The target is the DNA-binding domain-containing protein of an archaeal methylated-DNA-[protein]-cysteine S-methyltransferase.

Target sequence: MKHKTQFERDVLVATYRIPKGKLSTYKRIAMKIGRPKAYRAVANALHKNPLWPIIPCHRVVSSDGSFSGPKKGANARRNSLEKEGIPIIDGKAKITSQTLF

Starting minibinder, 94 residues: HLEGMSEEERLEYFVRSRMLADFKGYIEAAEKDPLLGSIMREVVASMSPEDRARYERNLELAEGRDPLSVTEKDEDVMFDFIVEALSEARRLLQ

A model of the two together, with the target as the first chain:
Amino acid sequence: MKHKTQFERDVLVATYRIPKGKLSTYKRIAMKIGRPKAYRAVANALHKNPLWPIIPCHRVVSSDGSFSGPKKGANARRNSLEKEGIPIIDGKAKITSQTLF
Amino acid sequence: HLEGMSEEERLEYFVRSRMLADFKGYIEAAEKDPLLGSIMREVVASMSPEDRARYERNLELAEGRDPLSVTEKDEDVMFDFIVEALSEARRLLQ
Repeated sequence: MKHKTQFERDVLVATYRIPKGKLSTYKRIAMKIGRPKAYRAVANALHKNPLWPIIPCHRVVSSDGSFSGPKKGANARRNSLEKEGIPIIDGKAKITSQTLF
Repeated sequence: HLEGMSEEERLEYFVRSRMLADFKGYIEAAEKDPLLGSIMREVVASMSPEDRARYERNLELAEGRDPLSVTEKDEDVMFDFIVEALSEARRLLQ
């Protein structure tokens, strides 16, 4: 944290708080940290996350349920989220009011 | 206790419980591993006096602590410690 911006810290904190069995979106994280237009920067911060799975970046997806970023990392995140009980349909996470954090 | 809580309150309780477990887990590992112990001391030494005092209070209270007693400032200090210590440990063990 010593060498991370406040924005990057806020993103990691908001992501850490997402419980197993729930998910969020980059846009929703951006709104929660008071930066509603910064959803691309949220995604960038999470793709640099060195502490997976303690900071559970696999629980954050695009608003349509797709998994952003390079294919290998996106596949790993999709598999981890599915293992936690989130349905994957046509390669996308199913977002419902019951699972959205 | 838990039966009287809203869904929001139950989720917050669960999150705080997990953070307490992660915090304790690193402390226990650092007691057994000299490298993790030295990283812990370096991370603590880099803290402001205010943060260090809160870290020490979190450490004293860690055993059996009620998640509802965890304040936002407690969380901030525990979270920063967990992330900094684990990041450094992973860097050194690669």

The target's site combines a helical face bearing R9, L12, V13, Y16 and R17 with loop residues including M1, L51, I54, I55 and F101. The binder meets it with helices 1 and 4. All structures and outcomes here are computed, not measured.

Each trial is compared with the parent sequence, the best design so far. Substitutions are always in the binder, and target residues are identified as such.

Problem 1. Is the E7Y+R18D+D80E variant predicted to hold the target more tightly?

Solution. Seemingly not; its grip loosens. No reliable pose emerges. In the parent sequence, R18 on helix 1 hydrogen-bonds to the backbone of target Y16 and I18, which an aspartate side chain is ill suited to do. D80 on helix 4 pairs with target R9, so lengthening it may also hurt. E7 has no steady contact.

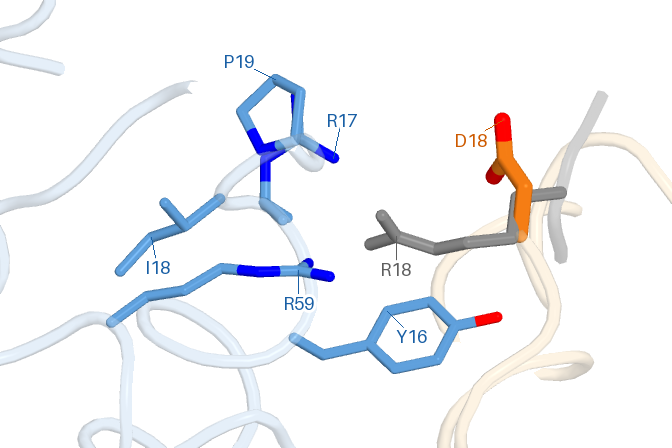
R18D overlaid on the earlier pose, with the old side chain gray, the new orange, and target Y16, R17, I18, P19 and R59 blue. Each close-up shows one of several predicted models, with close polar atoms joined by dashes; the text counts only contacts that most of the models share.

Problem 2. Claim: M40R+E60R leaves predicted binding about equal. True or false?

Solution. False; the variant is predicted to bind far better and becomes the parent sequence. These positions, on helices 2 and 3, make no steady target contact before or after. L86 gains packing against target L51, but the contacts hardly explain so large a gain.

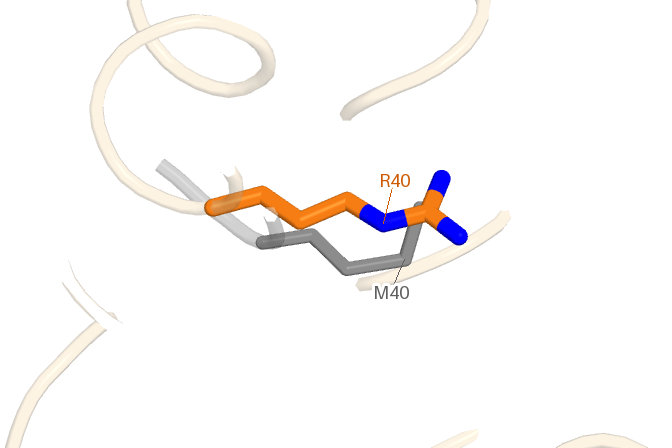
M40R, with no target residue close enough to draw.

Problem 3. Only variants that improve binding fit the budget. Does V15A+R18K qualify?

Solution. It doesn't; predicted binding falls sharply. Both helix 1 positions stop packing against target Y16, although lysine keeps a hydrogen bond to its backbone. M19 also loses its bond to that tyrosine, suggesting that preserving charge cannot replace a close fit around the ring.

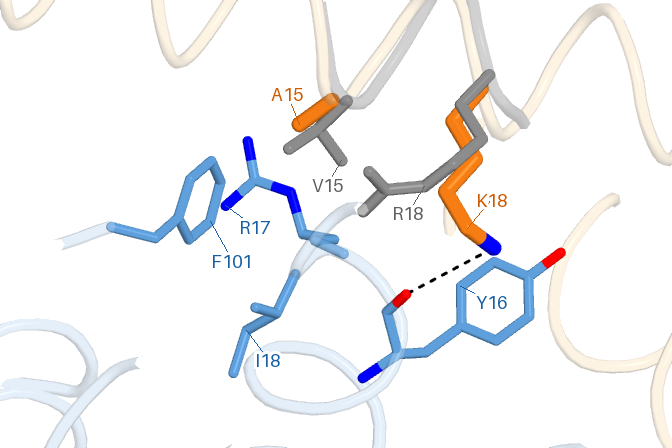
V15A+R18K near target Y16, R17, I18 and F101, with the old binder overlaid on the new pose.

Problem 4. Is M19R+E84Q+L86K a poorer predicted binder than the parent sequence?

Solution. Yes, far poorer, with no dependable pose. Previously M19 rests against target Y16, E84 against target K2, and L86 against target L51. Putting charges into the two hydrophobic contacts may be costly, though no substitution is isolated.

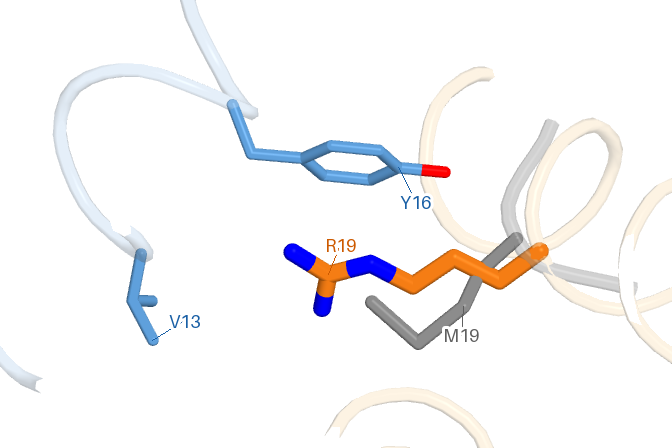
M19R overlaid on the earlier pose, beside target V13 and Y16.

Problem 5. Classify the effect of V15W+R18W on predicted affinity: enhancing, neutral or detrimental?

Solution. Strongly detrimental. V15 and R18 both lie against target Y16, and the variant cannot be placed with confidence. Two bulky indoles probably crowd this patch while removing arginine's hydrogen bond.

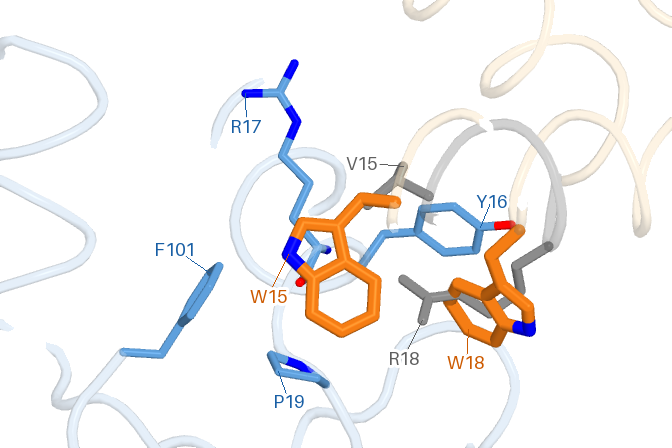
V15W+R18W beside target Y16, R17, P19 and F101.

Problem 6. Does L11Q+D22I+D80Y tighten the modelled grip?

Solution. Seemingly not; it loosens. Position 11 shifts from target F101 to target P19. On helix 1, I22 cannot make aspartate's hydrogen bond to target Y16, while Y80 replaces a salt bridge to target R9 with packing. E12 and D76 lose their salt bridges too, so lost polar pairing plausibly explains the decline.

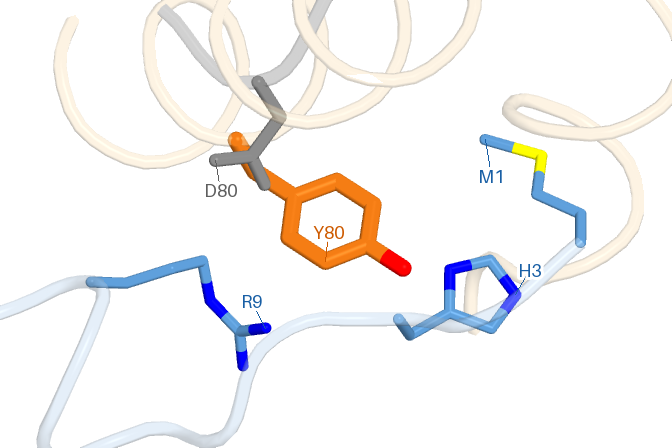
D80Y beside target M1, H3 and R9.

Problem 7. Claim: R18P+F79S+D80G and the parent sequence bind about equally. True or false?

Solution. False; predicted binding is far worse, and the pose is uncertain. The F79 ring, which covers target L12, V13, Y16 and I55, disappears along with the polar side chains of R18 and D80. Proline and glycine may also destabilize their helices.

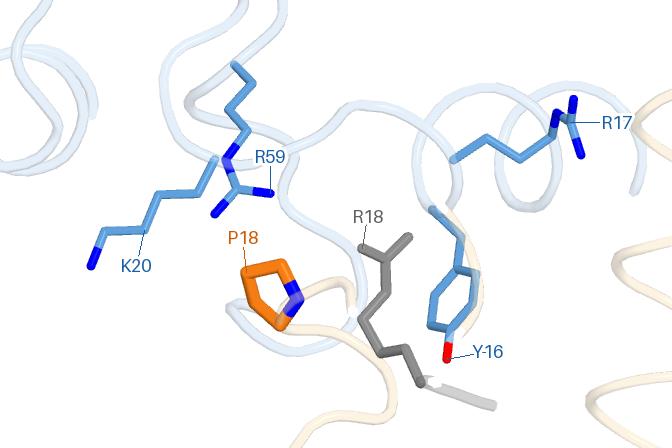
R18P overlaid on the earlier pose, near target Y16, R17, K20 and R59.

Problem 8. Does M19Y+L86Y qualify for a budget reserved for improved binders?

Solution. It qualifies; predicted binding rises greatly, making this the parent sequence. Y19 still lies against target Y16, though without the backbone hydrogen bond. On helix 4, Y86 reaches target I54 as well as L51. Broader hydrophobic coverage may help, as may new hydrogen bonds from R18, D76 and E84, but neither tyrosine earns sole credit.

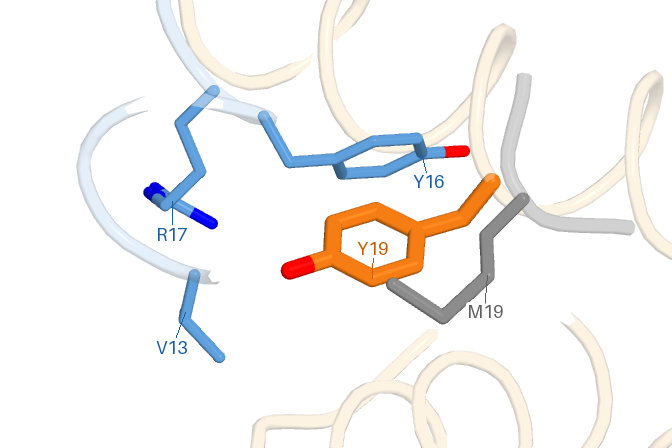
M19Y beside target V13, Y16 and R17.

Problem 9. Is D76H+F79I a poorer binder in the predictions?

Solution. Yes, much poorer, lacking a trustworthy pose. On helix 4, D76 forms a salt bridge with target R9, and F79 spans the neighboring hydrophobic patch. Histidine lacks the negative charge, and isoleucine probably cannot cover the same surface.

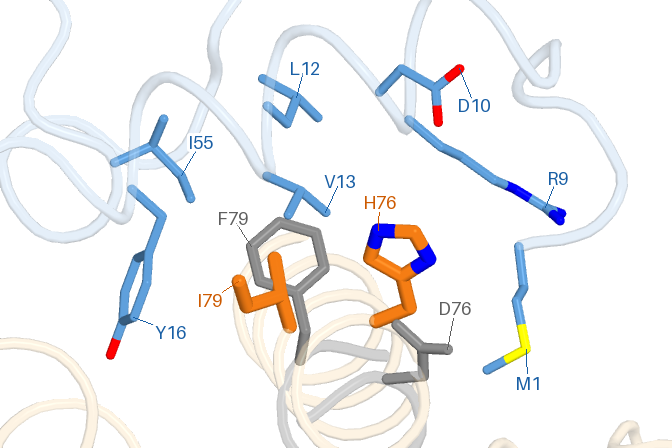
D76H+F79I near target R9, L12, V13, Y16 and I55.

Problem 10. Is Y19M+D33N+Y86L enhancing, neutral or detrimental for computed affinity?

Solution. Detrimental. M19 regains its backbone bond to target Y16, but L86 touches only target I54, giving up target L51. Loop position 33 makes no steady contact either way. Reversing both tyrosines appears to surrender some of their joint benefit.

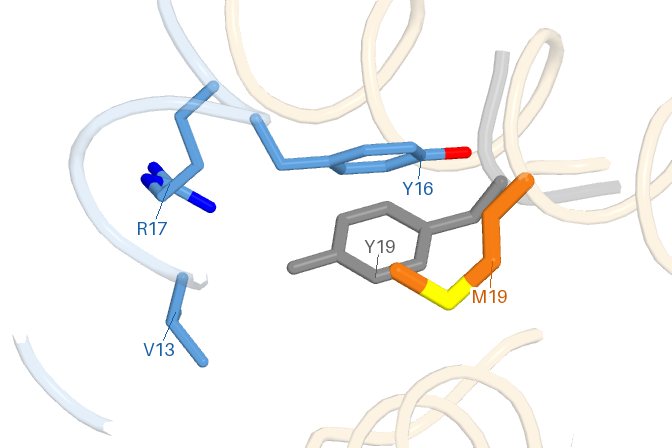
Y19M beside target V13, Y16 and R17.

Problem 11. Is D80E+Y86L expected to hold on more tightly?

Solution. Seemingly not; its grip loosens greatly, and no convincing pose remains. D80 touches target M1 and pairs with target R9, while Y86 covers target L51 and I54. Glutamate keeps the charge, so its extra length may be the problem, though the ring is lost simultaneously.

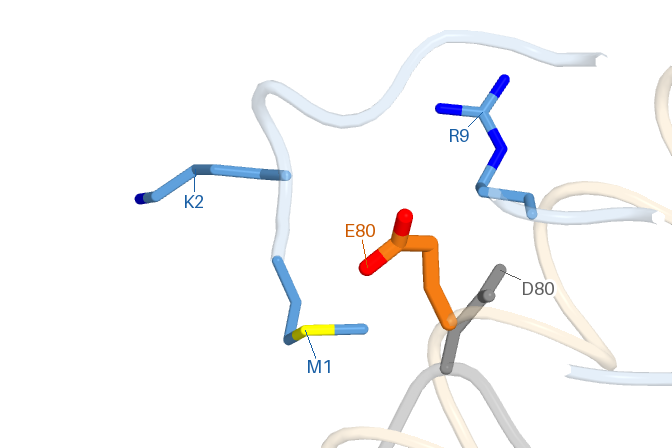
D80E beside target M1, K2 and R9.

Problem 12. Claim: Y19M+E75F+I82L binds about as well as the parent sequence. True or false?

Solution. False; it is predicted to bind better and becomes the parent sequence. On helix 4, F75 trades a salt bridge with target R17 for packing against target Y16, and L82 settles against target I54, which isoleucine only grazes. M19 recovers its backbone bond. Together, the substitutions may enclose these target residues more snugly.

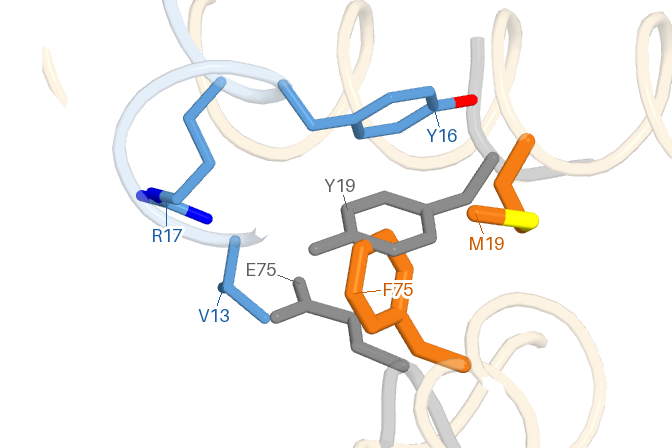
Y19M+E75F beside target V13, Y16 and R17.

Problem 13. The budget covers only gains in binding. Does D22A+D76E qualify?

Solution. It doesn't; predicted binding goes down. A22 still touches target I54 but loses the hydrogen bond to target Y16. E76 merely brushes target R9, without aspartate's salt bridge. Either loss could account for the decline.

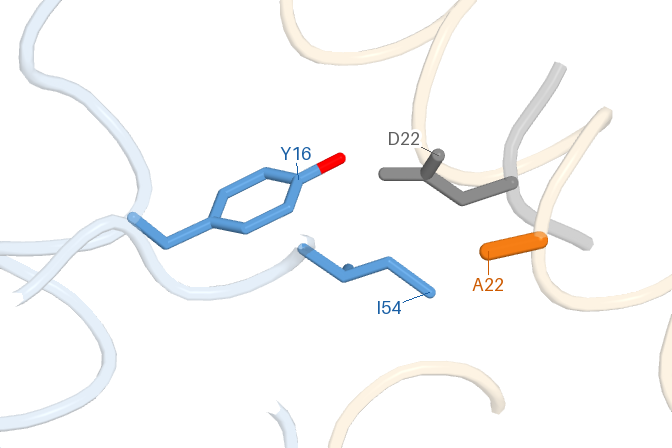
D22A beside target Y16 and I54.

Problem 14. Is V83A+Y86W modelled as a poorer binder?

Solution. Yes, far poorer, and its placement is unresolved. V83 on helix 4 nestles among target M1, K4 and L51, while Y86 meets target I54. Alanine may leave a gap, and tryptophan may be too large.

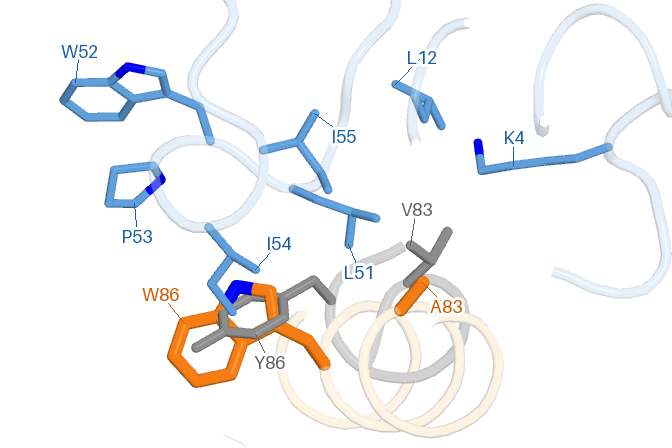
V83A+Y86W near target K4, L12, L51 and I54.

Problem 15. Classify L11E+G64D+Y86L by predicted affinity: enhancing, neutral or detrimental?

Solution. Neutral, so the parent sequence stays. E11 on helix 1 loses target P19, keeps target F101 and gains a salt bridge with target R17, perhaps an even trade. L86 preserves the contact with target I54, and loop position 64 has no steady partner.

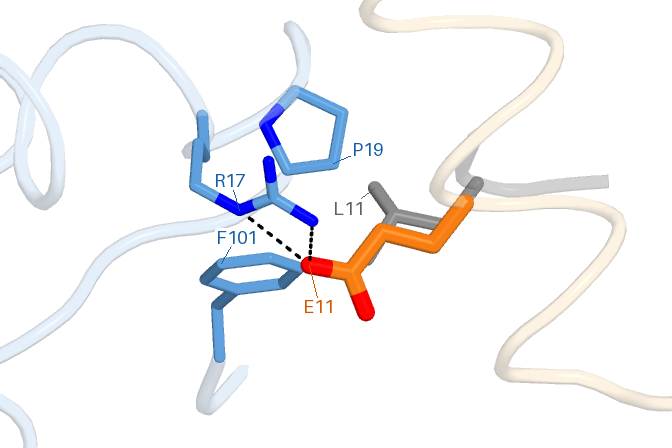
L11E beside target R17, P19 and F101.

Problem 16. Does L11E+P34E give a tighter predicted hold?

Solution. Seemingly not; its grip stays similar, and it is not carried forward. E11 makes the same exchange of packing for a salt bridge, while position 34 on helix 2 forms no lasting contact. Position 11 appears to accept either chemistry.

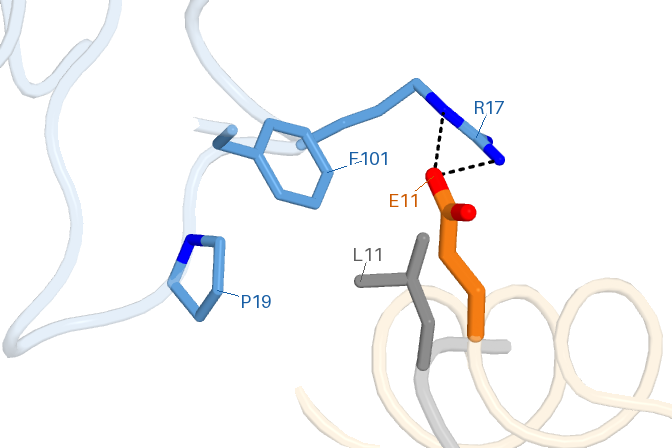
L11E with target R17, P19 and F101.

Problem 17. Claim: R18V+D80V leaves binding about equal. True or false?

Solution. False; computed binding is far worse. V18 only skims target Y16, losing arginine's hydrogen bonds to target Y16 and I54. V80 loses target M1 and R9, and the D76 salt bridge goes too. Valine seems to lack the reach or polarity these positions use.

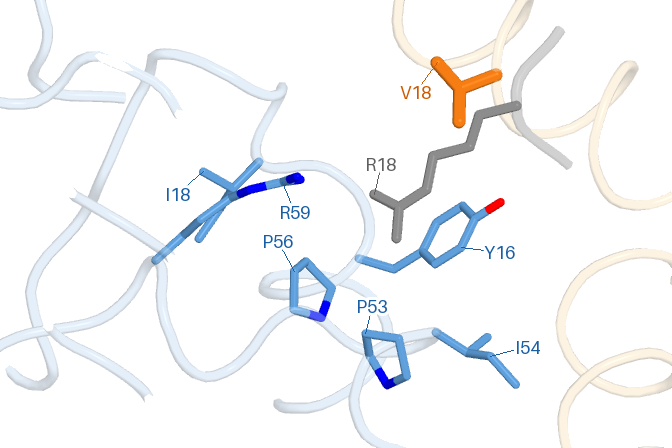
R18V near target Y16, I18, I54 and R59.

Problem 18. With funds only for stronger binders, does R18Y+E84F qualify?

Solution. It doesn't; expected binding drops steeply. Y18 keeps a main-chain hydrogen bond to target Y16 but loses arginine's side-chain bonds. F84 retains target M1 while losing its packing and hydrogen bond with target K2. Aromatic bulk apparently cannot replace this set of polar links.

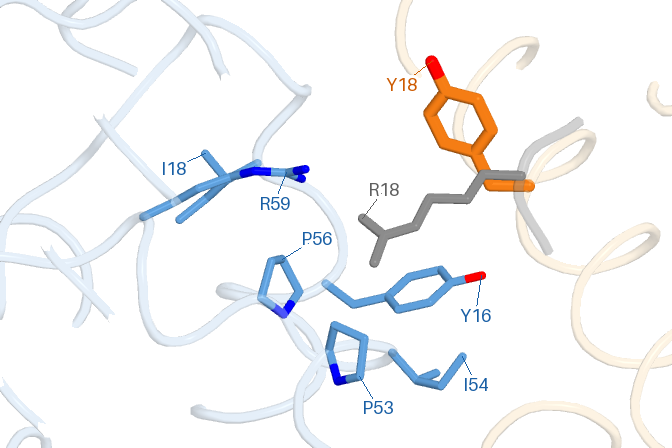
R18Y near target Y16, I54, P56 and R59.

Problem 19. Is M19Y+D22W+R90F a poorer predicted binder?

Solution. Yes, far poorer, without a credible pose. D22 bonds to target Y16 and touches target I54, while R90 on helix 4 rests against target P50. Since Y19 is tolerated in trial 8, crowding by W22 or the loss of R90 is the likelier cause.

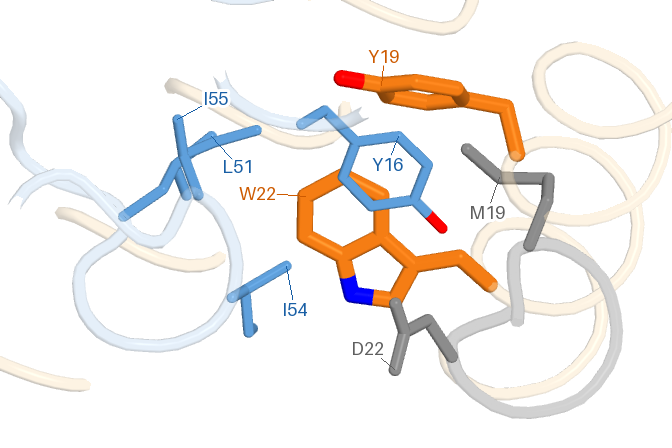
M19Y+D22W near target Y16, L51, I54 and I55.

The best design comes from trial 12. It carries M40R+E60R+E75F+I82L+L86Y and is predicted to bind far better than the start, with a confidently modelled interface.

Final sequence: HLEGMSEEERLEYFVRSRMLADFKGYIEAAEKDPLLGSIRREVVASMSPEDRARYERNLRLAEGRDPLSVTEKDFDVMFDFLVEAYSEARRLLQ

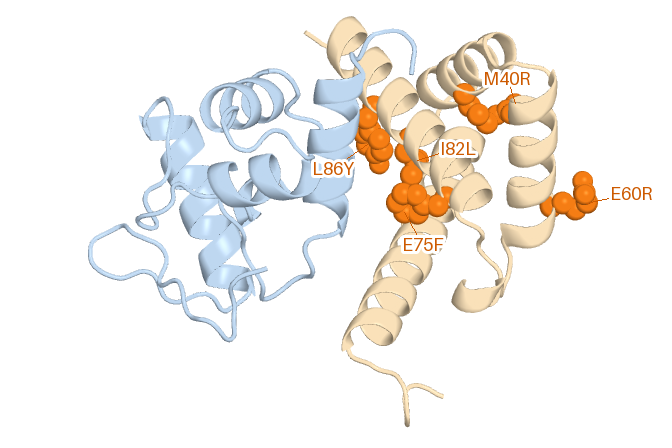
The final complex, with the target pale blue, the binder pale orange, and side chains differing from the start as orange spheres.

The predictions favor a binder that surrounds target Y16. Helix 1 supplies compact V15, hydrogen-bonding R18 and D22, and methionine or tyrosine at 19. Every variant replacing R18 fares worse, although each carries other substitutions. On helix 4, the favored arrangement has aromatic F75 and F79 against the target's helix, V83 against target L51, and L82 with tyrosine or leucine at 86 against target I54. Short acidic D76 and D80 pair with target R9.

Position 11 accepts leucine or glutamate, and R40 with R60 is favored for reasons the contacts leave unclear. The predictions discourage lengthening or removing the interface aspartates, shrinking F79 or V83, placing positive charges at 19 and 86, and introducing tryptophan at 15, 18, 22 or 86, with each warning inferred from combined substitutions.